User: The target is a DUF1922 domain-containing protein from a Candidatus Bathyarchaeota archaeon, possibly just one domain: MSKRQFKIYKCPECGRLSLTSSSKSAKCPYCSTVVHLTPSRILARFQNAREASEYLKRLKSRKSEFKML

The starting nanobody is: QVQLQESGGGLVQAGGSLRLSCAASGNSVSLYVVGWYRQAPGKERELVASIYRKGNTDYADSVKGRFTISRDNAKNTVYLQMNSLKPEDTAVYYCAARNPGADEYGDDSERDYQYWGQGTQVTVSS

Here is the predicted structure of the unmutated complex.
């Protein structure tokens, strides 16, 4: 199995949730901040993009980008 | 290190408006994510509104469309404009600040906020 991970993270500067497959850093698509992907910023990890995208949609449909778990 | 002081609380009739101020000192308020929390008697403290460094704002569903958080960096102050007030908005309102990366678990929990004001009472009479 590939070691590629799809990660959901929260941008510390704007608070929005985004998806990335990058290992070290990602550019926030909303505010262009380069986010260093520390463990505390990675909210969930997936082996495929479809699972990650579906999870992200569920999080956003809860009416709060801050509430998960 | 930042110190926060709320002001602008008081007694107001239902349907009225009030503006709370959170004056920061010791550091620029623009370095933090700033939130307004409230706590009614016998209830848990709840996040009402937050403003991120890049200006994005979030609101609890119970106040959307009625409350507006804003920031004035020149005055080093964050505001909460509260319109169409209801008796259920009665609470002590707290200003709180955290570092942007301190949001453990992404839930913007009150445990992530390191700096707190003393609180200001808002009472909405029917």

Where does it sit?

Expert: It covers target strand residues K10, G15 and R16 and the loop spanning P12 to C14. Numbering is sequential along each chain, without an antibody scheme. The nanobody's CDR2 meets target E13 through R16, while CDR3 reaches target K10 and P12. All structures and binding effects here are computed, not measured.

User: What does G to E at position 101, in CDR3, do?

Expert: The mutant ranks about level with the parent, the best design so far, and is not kept. Glycine grazes target P12 and R41. Glutamate gains a salt bridge with R41 but sits near target E13, so attraction and repulsion may cancel.

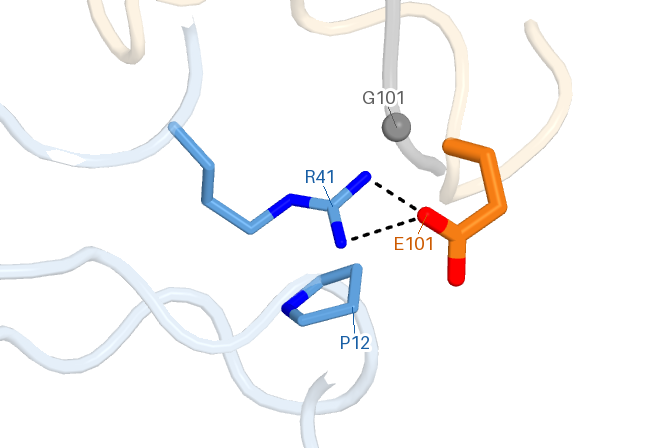
G to E at position 101 near target P12 and R41, with the old side chain gray, the new orange and target residues blue. The close-ups each come from a single predicted structure, whose polar contacts are dashed; a bond that most other predictions lack is treated as absent in the text.

User: And G to L at position 106, also in CDR3?

Expert: It ranks worse. The glycine backbone hydrogen-bonds to target K10, whereas the mutant cannot be placed reliably. Leucine may be too bulky here.

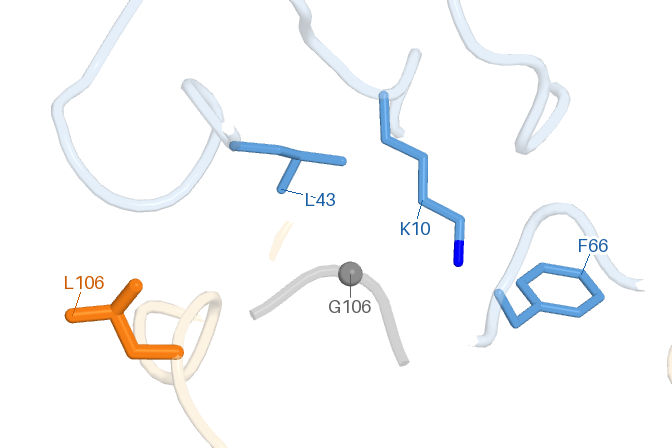
G to L at position 106, overlaid on the parent's pose near target K10, L43 and F66.

User: What about K to N at position 54, in CDR2?

Expert: This is predicted to diminish binding. K54 pairs its backbone with target E13 and rests against E13, C14 and C31. The mutant's pose is uncertain, but shorter asparagine may lose that packing.

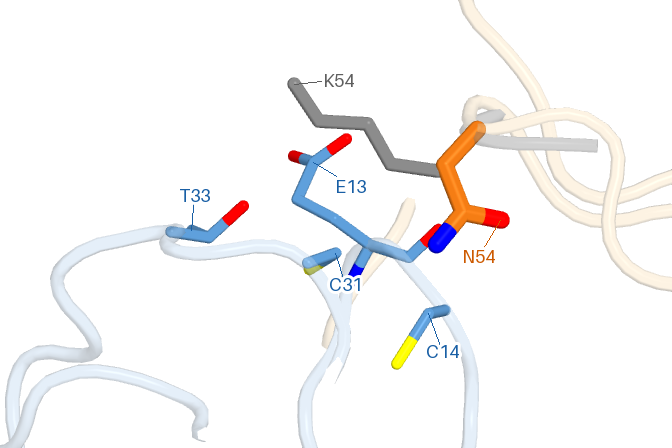
K to N at position 54, overlaid on the parent's pose near target E13, C14, C31 and T33.

User: How does G to A at position 106 fare?

Expert: It underperforms in silico, with no dependable pose. Since alanine and leucine both fall behind, the backbone bond to target K10 may need glycine's flexibility or tiny size.

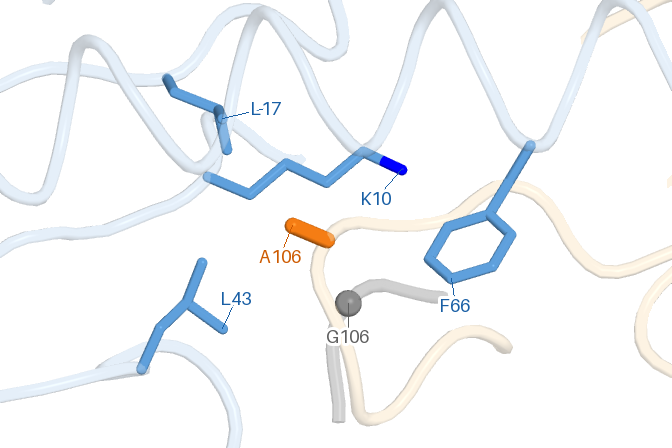
G to A at position 106 near target K10, L17, L43 and F66.

User: Take D to R at position 58, in CDR2, with E to Y at position 104, in CDR3.

Expert: The pair comes out behind in the prediction. Neither original residue holds a steady target contact, and the mutant's placement is unclear, so contacts don't explain this.

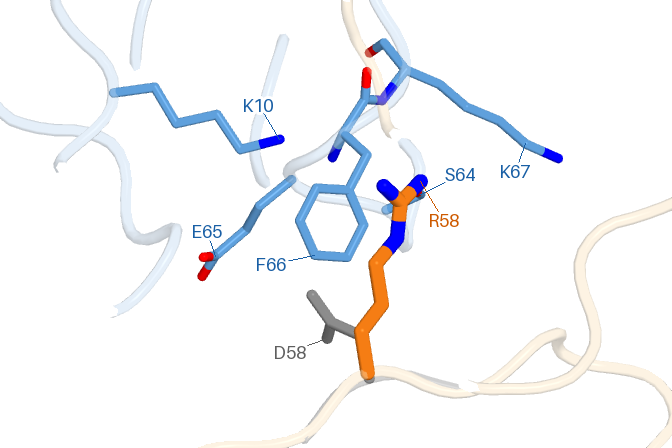
D to R at position 58, overlaid on the parent's pose near target K10 and S64 through K67.

User: What of Y to D at position 52, in CDR2, plus D to P at position 103, in CDR3?

Expert: That makes a poorer predicted binder, without a trustworthy pose. Y52 hydrogen-bonds to target K10 and lies against E13, C14 and G15, while binder D103 forms a salt bridge with K10. Losing either could matter.

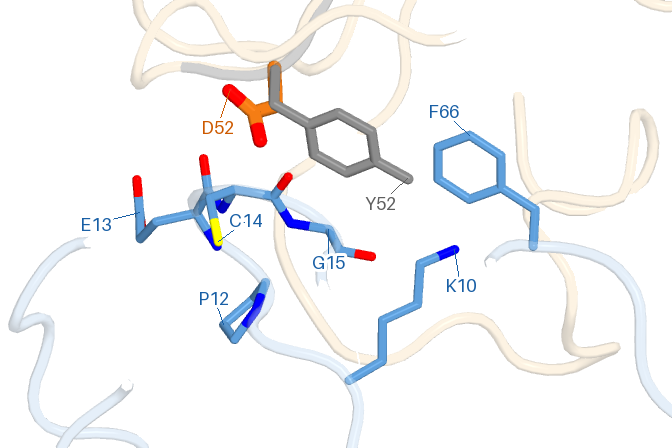
Y to D at position 52, overlaid on the parent's pose near target K10 and P12 through G15.

User: And Y to R at position 52 with P to Y at position 100, in CDR3?

Expert: This mutant ranks worse. It replaces the ring covering target E13 through G15 and the proline resting on target P12. No reliable pose emerges, and the two effects cannot be separated.

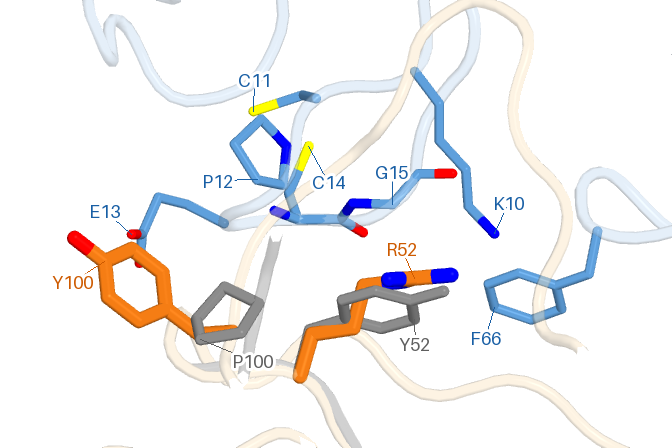
Y to R at position 52 and P to Y at position 100, overlaid on the parent's pose near target K10 through G15.

User: What about P to S at position 100 with E to R at position 104?

Expert: The mutant outperforms the parent in silico and replaces it. Where proline only leaned on target P12, serine touches P12 and E13, hydrogen-bonding to the P12 backbone and to E13. Binder R104 merely brushes target S40. The pose shifts, and binder R53 gains a backbone hydrogen bond with E13. Serine's polar contacts plausibly help, though this pair alone cannot assign credit.

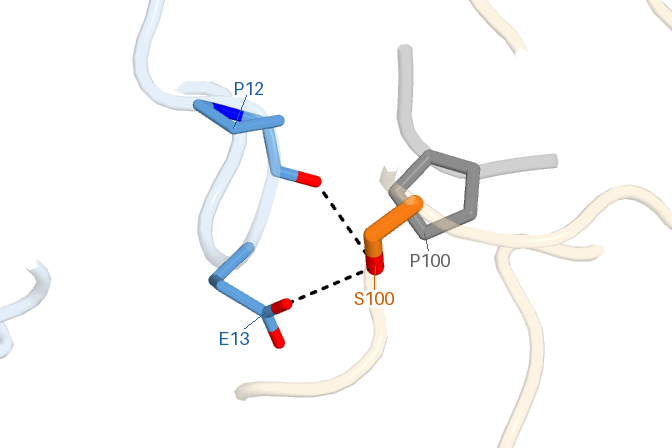
P to S at position 100 beside target P12 and E13.

User: From there, D to N at position 58 and S to P at position 100?

Expert: Together they are predicted to diminish binding. Asparagine loses the salt bridge D58 now makes with target K63, and proline loses serine's hydrogen bonds. The pose moves, with binder D103 leaving target S40 and R41 for K10. Either mutation could be responsible.

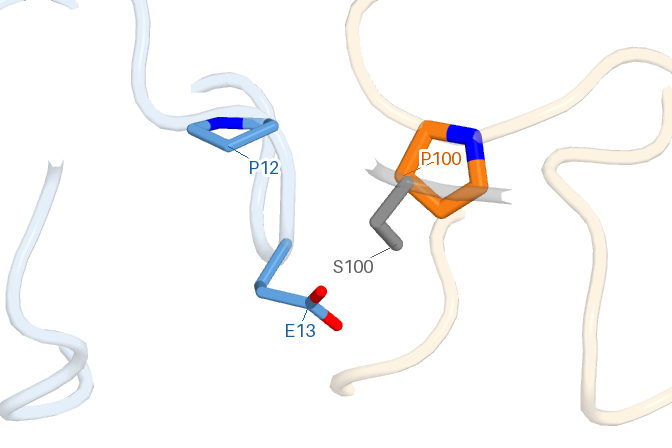
S to P at position 100 beside target P12 and E13.

User: How about G to N at position 101?

Expert: Predicted binding is essentially unchanged, so the parent stays. Both residues only skim target R41.

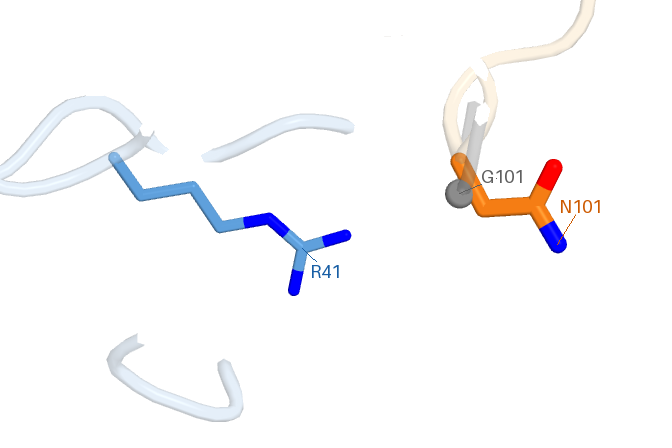
G to N at position 101 near target R41.

User: And Y to E at position 59, in CDR2, together with G to N at position 101?

Expert: This comes out ahead in the prediction and becomes the parent. Neither residue at 59 contacts the target steadily, and N101 still just skims target R41. Because N101 alone was neutral, E59 seems to matter, by itself or in combination, but the contacts don't show why.

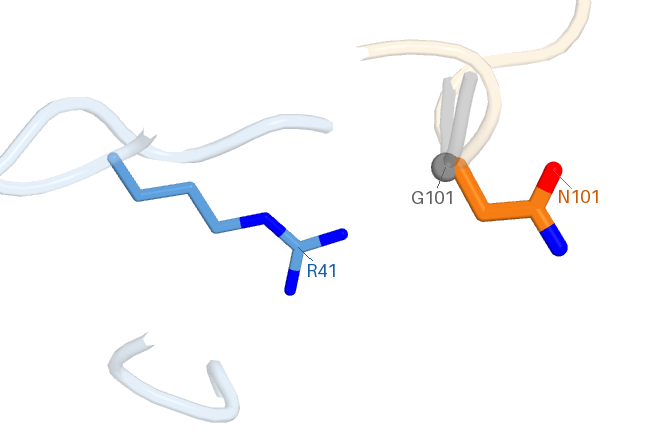
G to N at position 101 in the double mutant, near target R41.

User: What does N to R at position 56, in CDR2, do?

Expert: It ranks far worse. N56 hydrogen-bonds to target R16 and the backbone of C14. Arginine touches both but loses those bonds, and probably suffers repulsion from nearby target R16 and K67. Binder R53 also loses its packing against target E13.

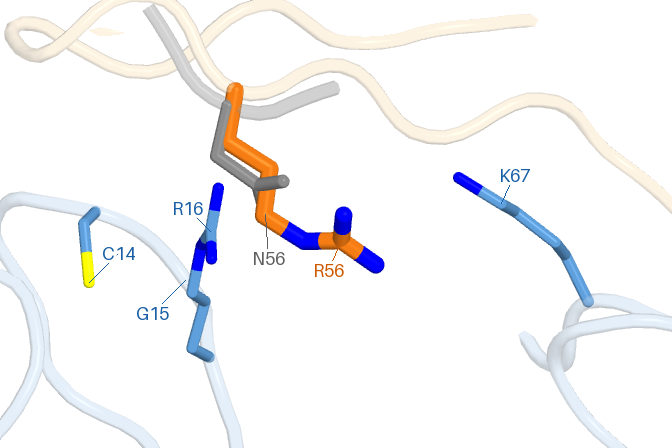
N to R at position 56 near target C14, G15, R16 and K67.

User: And D to G at position 107, in CDR3?

Expert: The mutation is predicted to boost binding and is carried forward. Aspartate grazes target S40, and glycine grazes target K10. Neighbouring G106 regains its backbone hydrogen bond to K10, suggesting that added flexibility lets the loop settle.

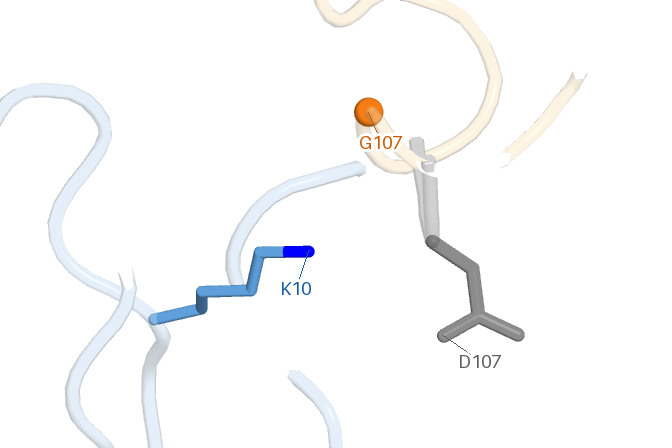
D to G at position 107 near target K10, with the old binder overlaid on the new pose.

User: What about Y to E at position 52 with G to I at position 106?

Expert: This is a far poorer predicted binder. Glutamate loses tyrosine's packing against target E13 through G15, and the G106 bond to target K10 disappears. The nanobody sits differently, with isoleucine against target F46 and Q47. Both mutations may contribute.

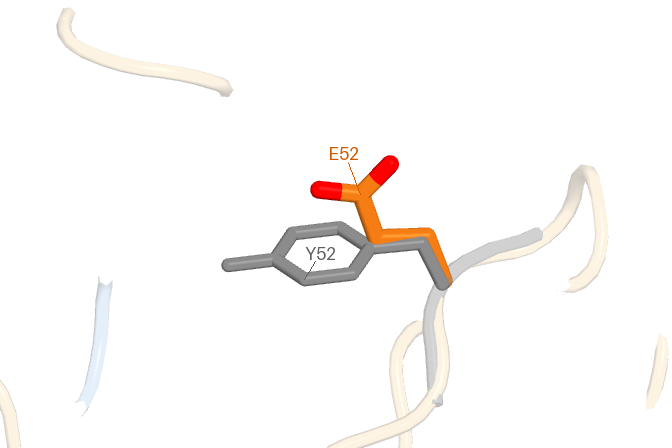
Y to E at position 52, with the old binder overlaid on the new pose and no target residue close enough to draw.

User: How do N to D at position 56 and S to P at position 100 fare?

Expert: They underperform in silico. Aspartate forms a salt bridge with target R16 but drops the bond to the C14 backbone. Proline touches target E13 without serine's hydrogen bonds. The new charge pair apparently cannot cover the combined losses.

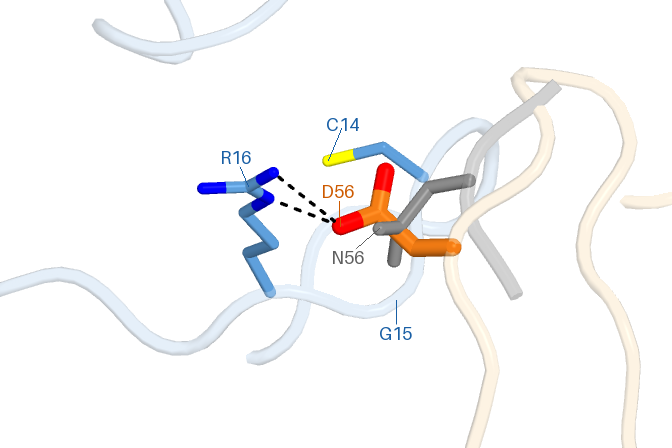
N to D at position 56 near target C14, G15 and R16.

User: And R to H at position 53, in CDR2, with R to T at position 104?

Expert: The prediction puts this mutant behind. Histidine still touches target E13 but loses arginine's salt bridge and backbone bond, and binder S100 stops hydrogen-bonding to E13. Position 104 brushes target S40 either way. A looser hold on E13 is a plausible cause, though neither mutation is tested alone.

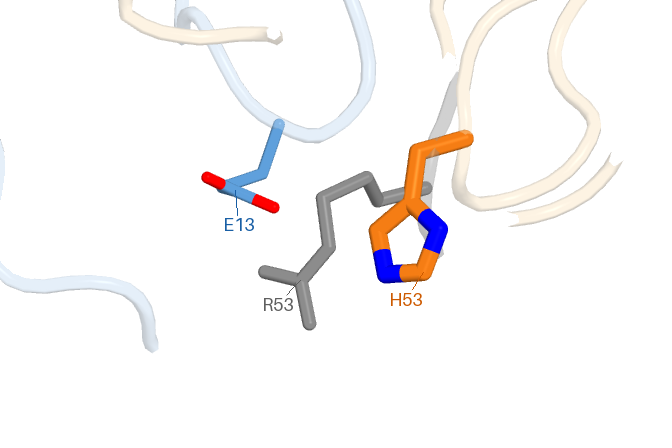
R to H at position 53 beside target E13.

User: What does D to S at position 103 do?

Expert: It ranks far worse. D103 hydrogen-bonds to target S40 through backbone and lies against target R41, forming a salt bridge. The mutant has no dependable pose, perhaps because serine cannot supply that negative charge.

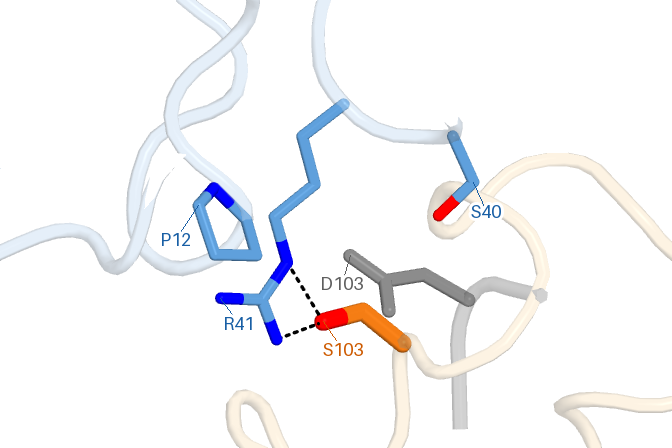
D to S at position 103 near target P12, S40 and R41.

User: Which design is best overall?

Expert: It combines Y to E at position 59, P to S at position 100, G to N at position 101, E to R at position 104 and D to G at position 107. It ranks far better than the start, with a moderately confident predicted interface.

Its sequence is: QVQLQESGGGLVQAGGSLRLSCAASGNSVSLYVVGWYRQAPGKERELVASIYRKGNTDEADSVKGRFTISRDNAKNTVYLQMNSLKPEDTAVYYCAARNSNADRYGGDSERDYQYWGQGTQVTVSS

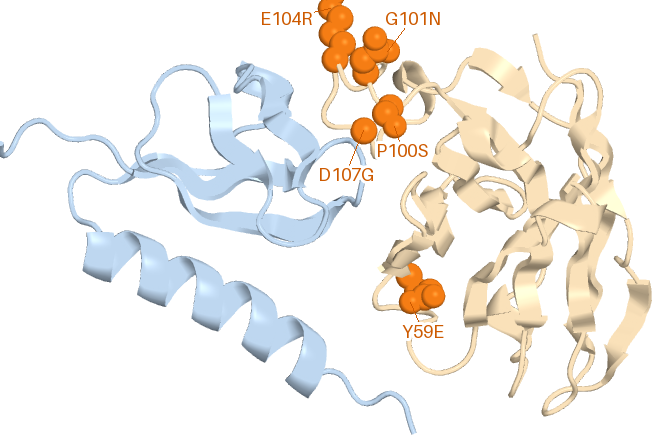
The final complex, with the target pale blue, the binder pale orange and side chains differing from the start as orange spheres.

User: What does this target want from a binder?

Expert: The predictions favor a close hold on target P12 through R16. In CDR2, that means aromatic Y52 over target E13 to G15, positive R53 paired with E13, long K54 reaching target C31, and neutral N56 hydrogen-bonding to target C14 and R16. From CDR3, small polar S100 bonds to target P12 and E13.

Around that core, the modelled interface matches binder acids to target bases: D58 to K63, D103 to R41 and D108 to K10. Framework K64 rests on target F66. Glycines at 106 and 107 appear to help the backbone reach K10, while E59 with N101 is favored for unclear reasons.

The predictions argue against adding a side chain at 106, shortening K54, placing arginine at 56 or removing the charge at 103. Replacing Y52 or R53, or restoring proline at 100, also looks unfavorable, though that evidence comes only from double mutants.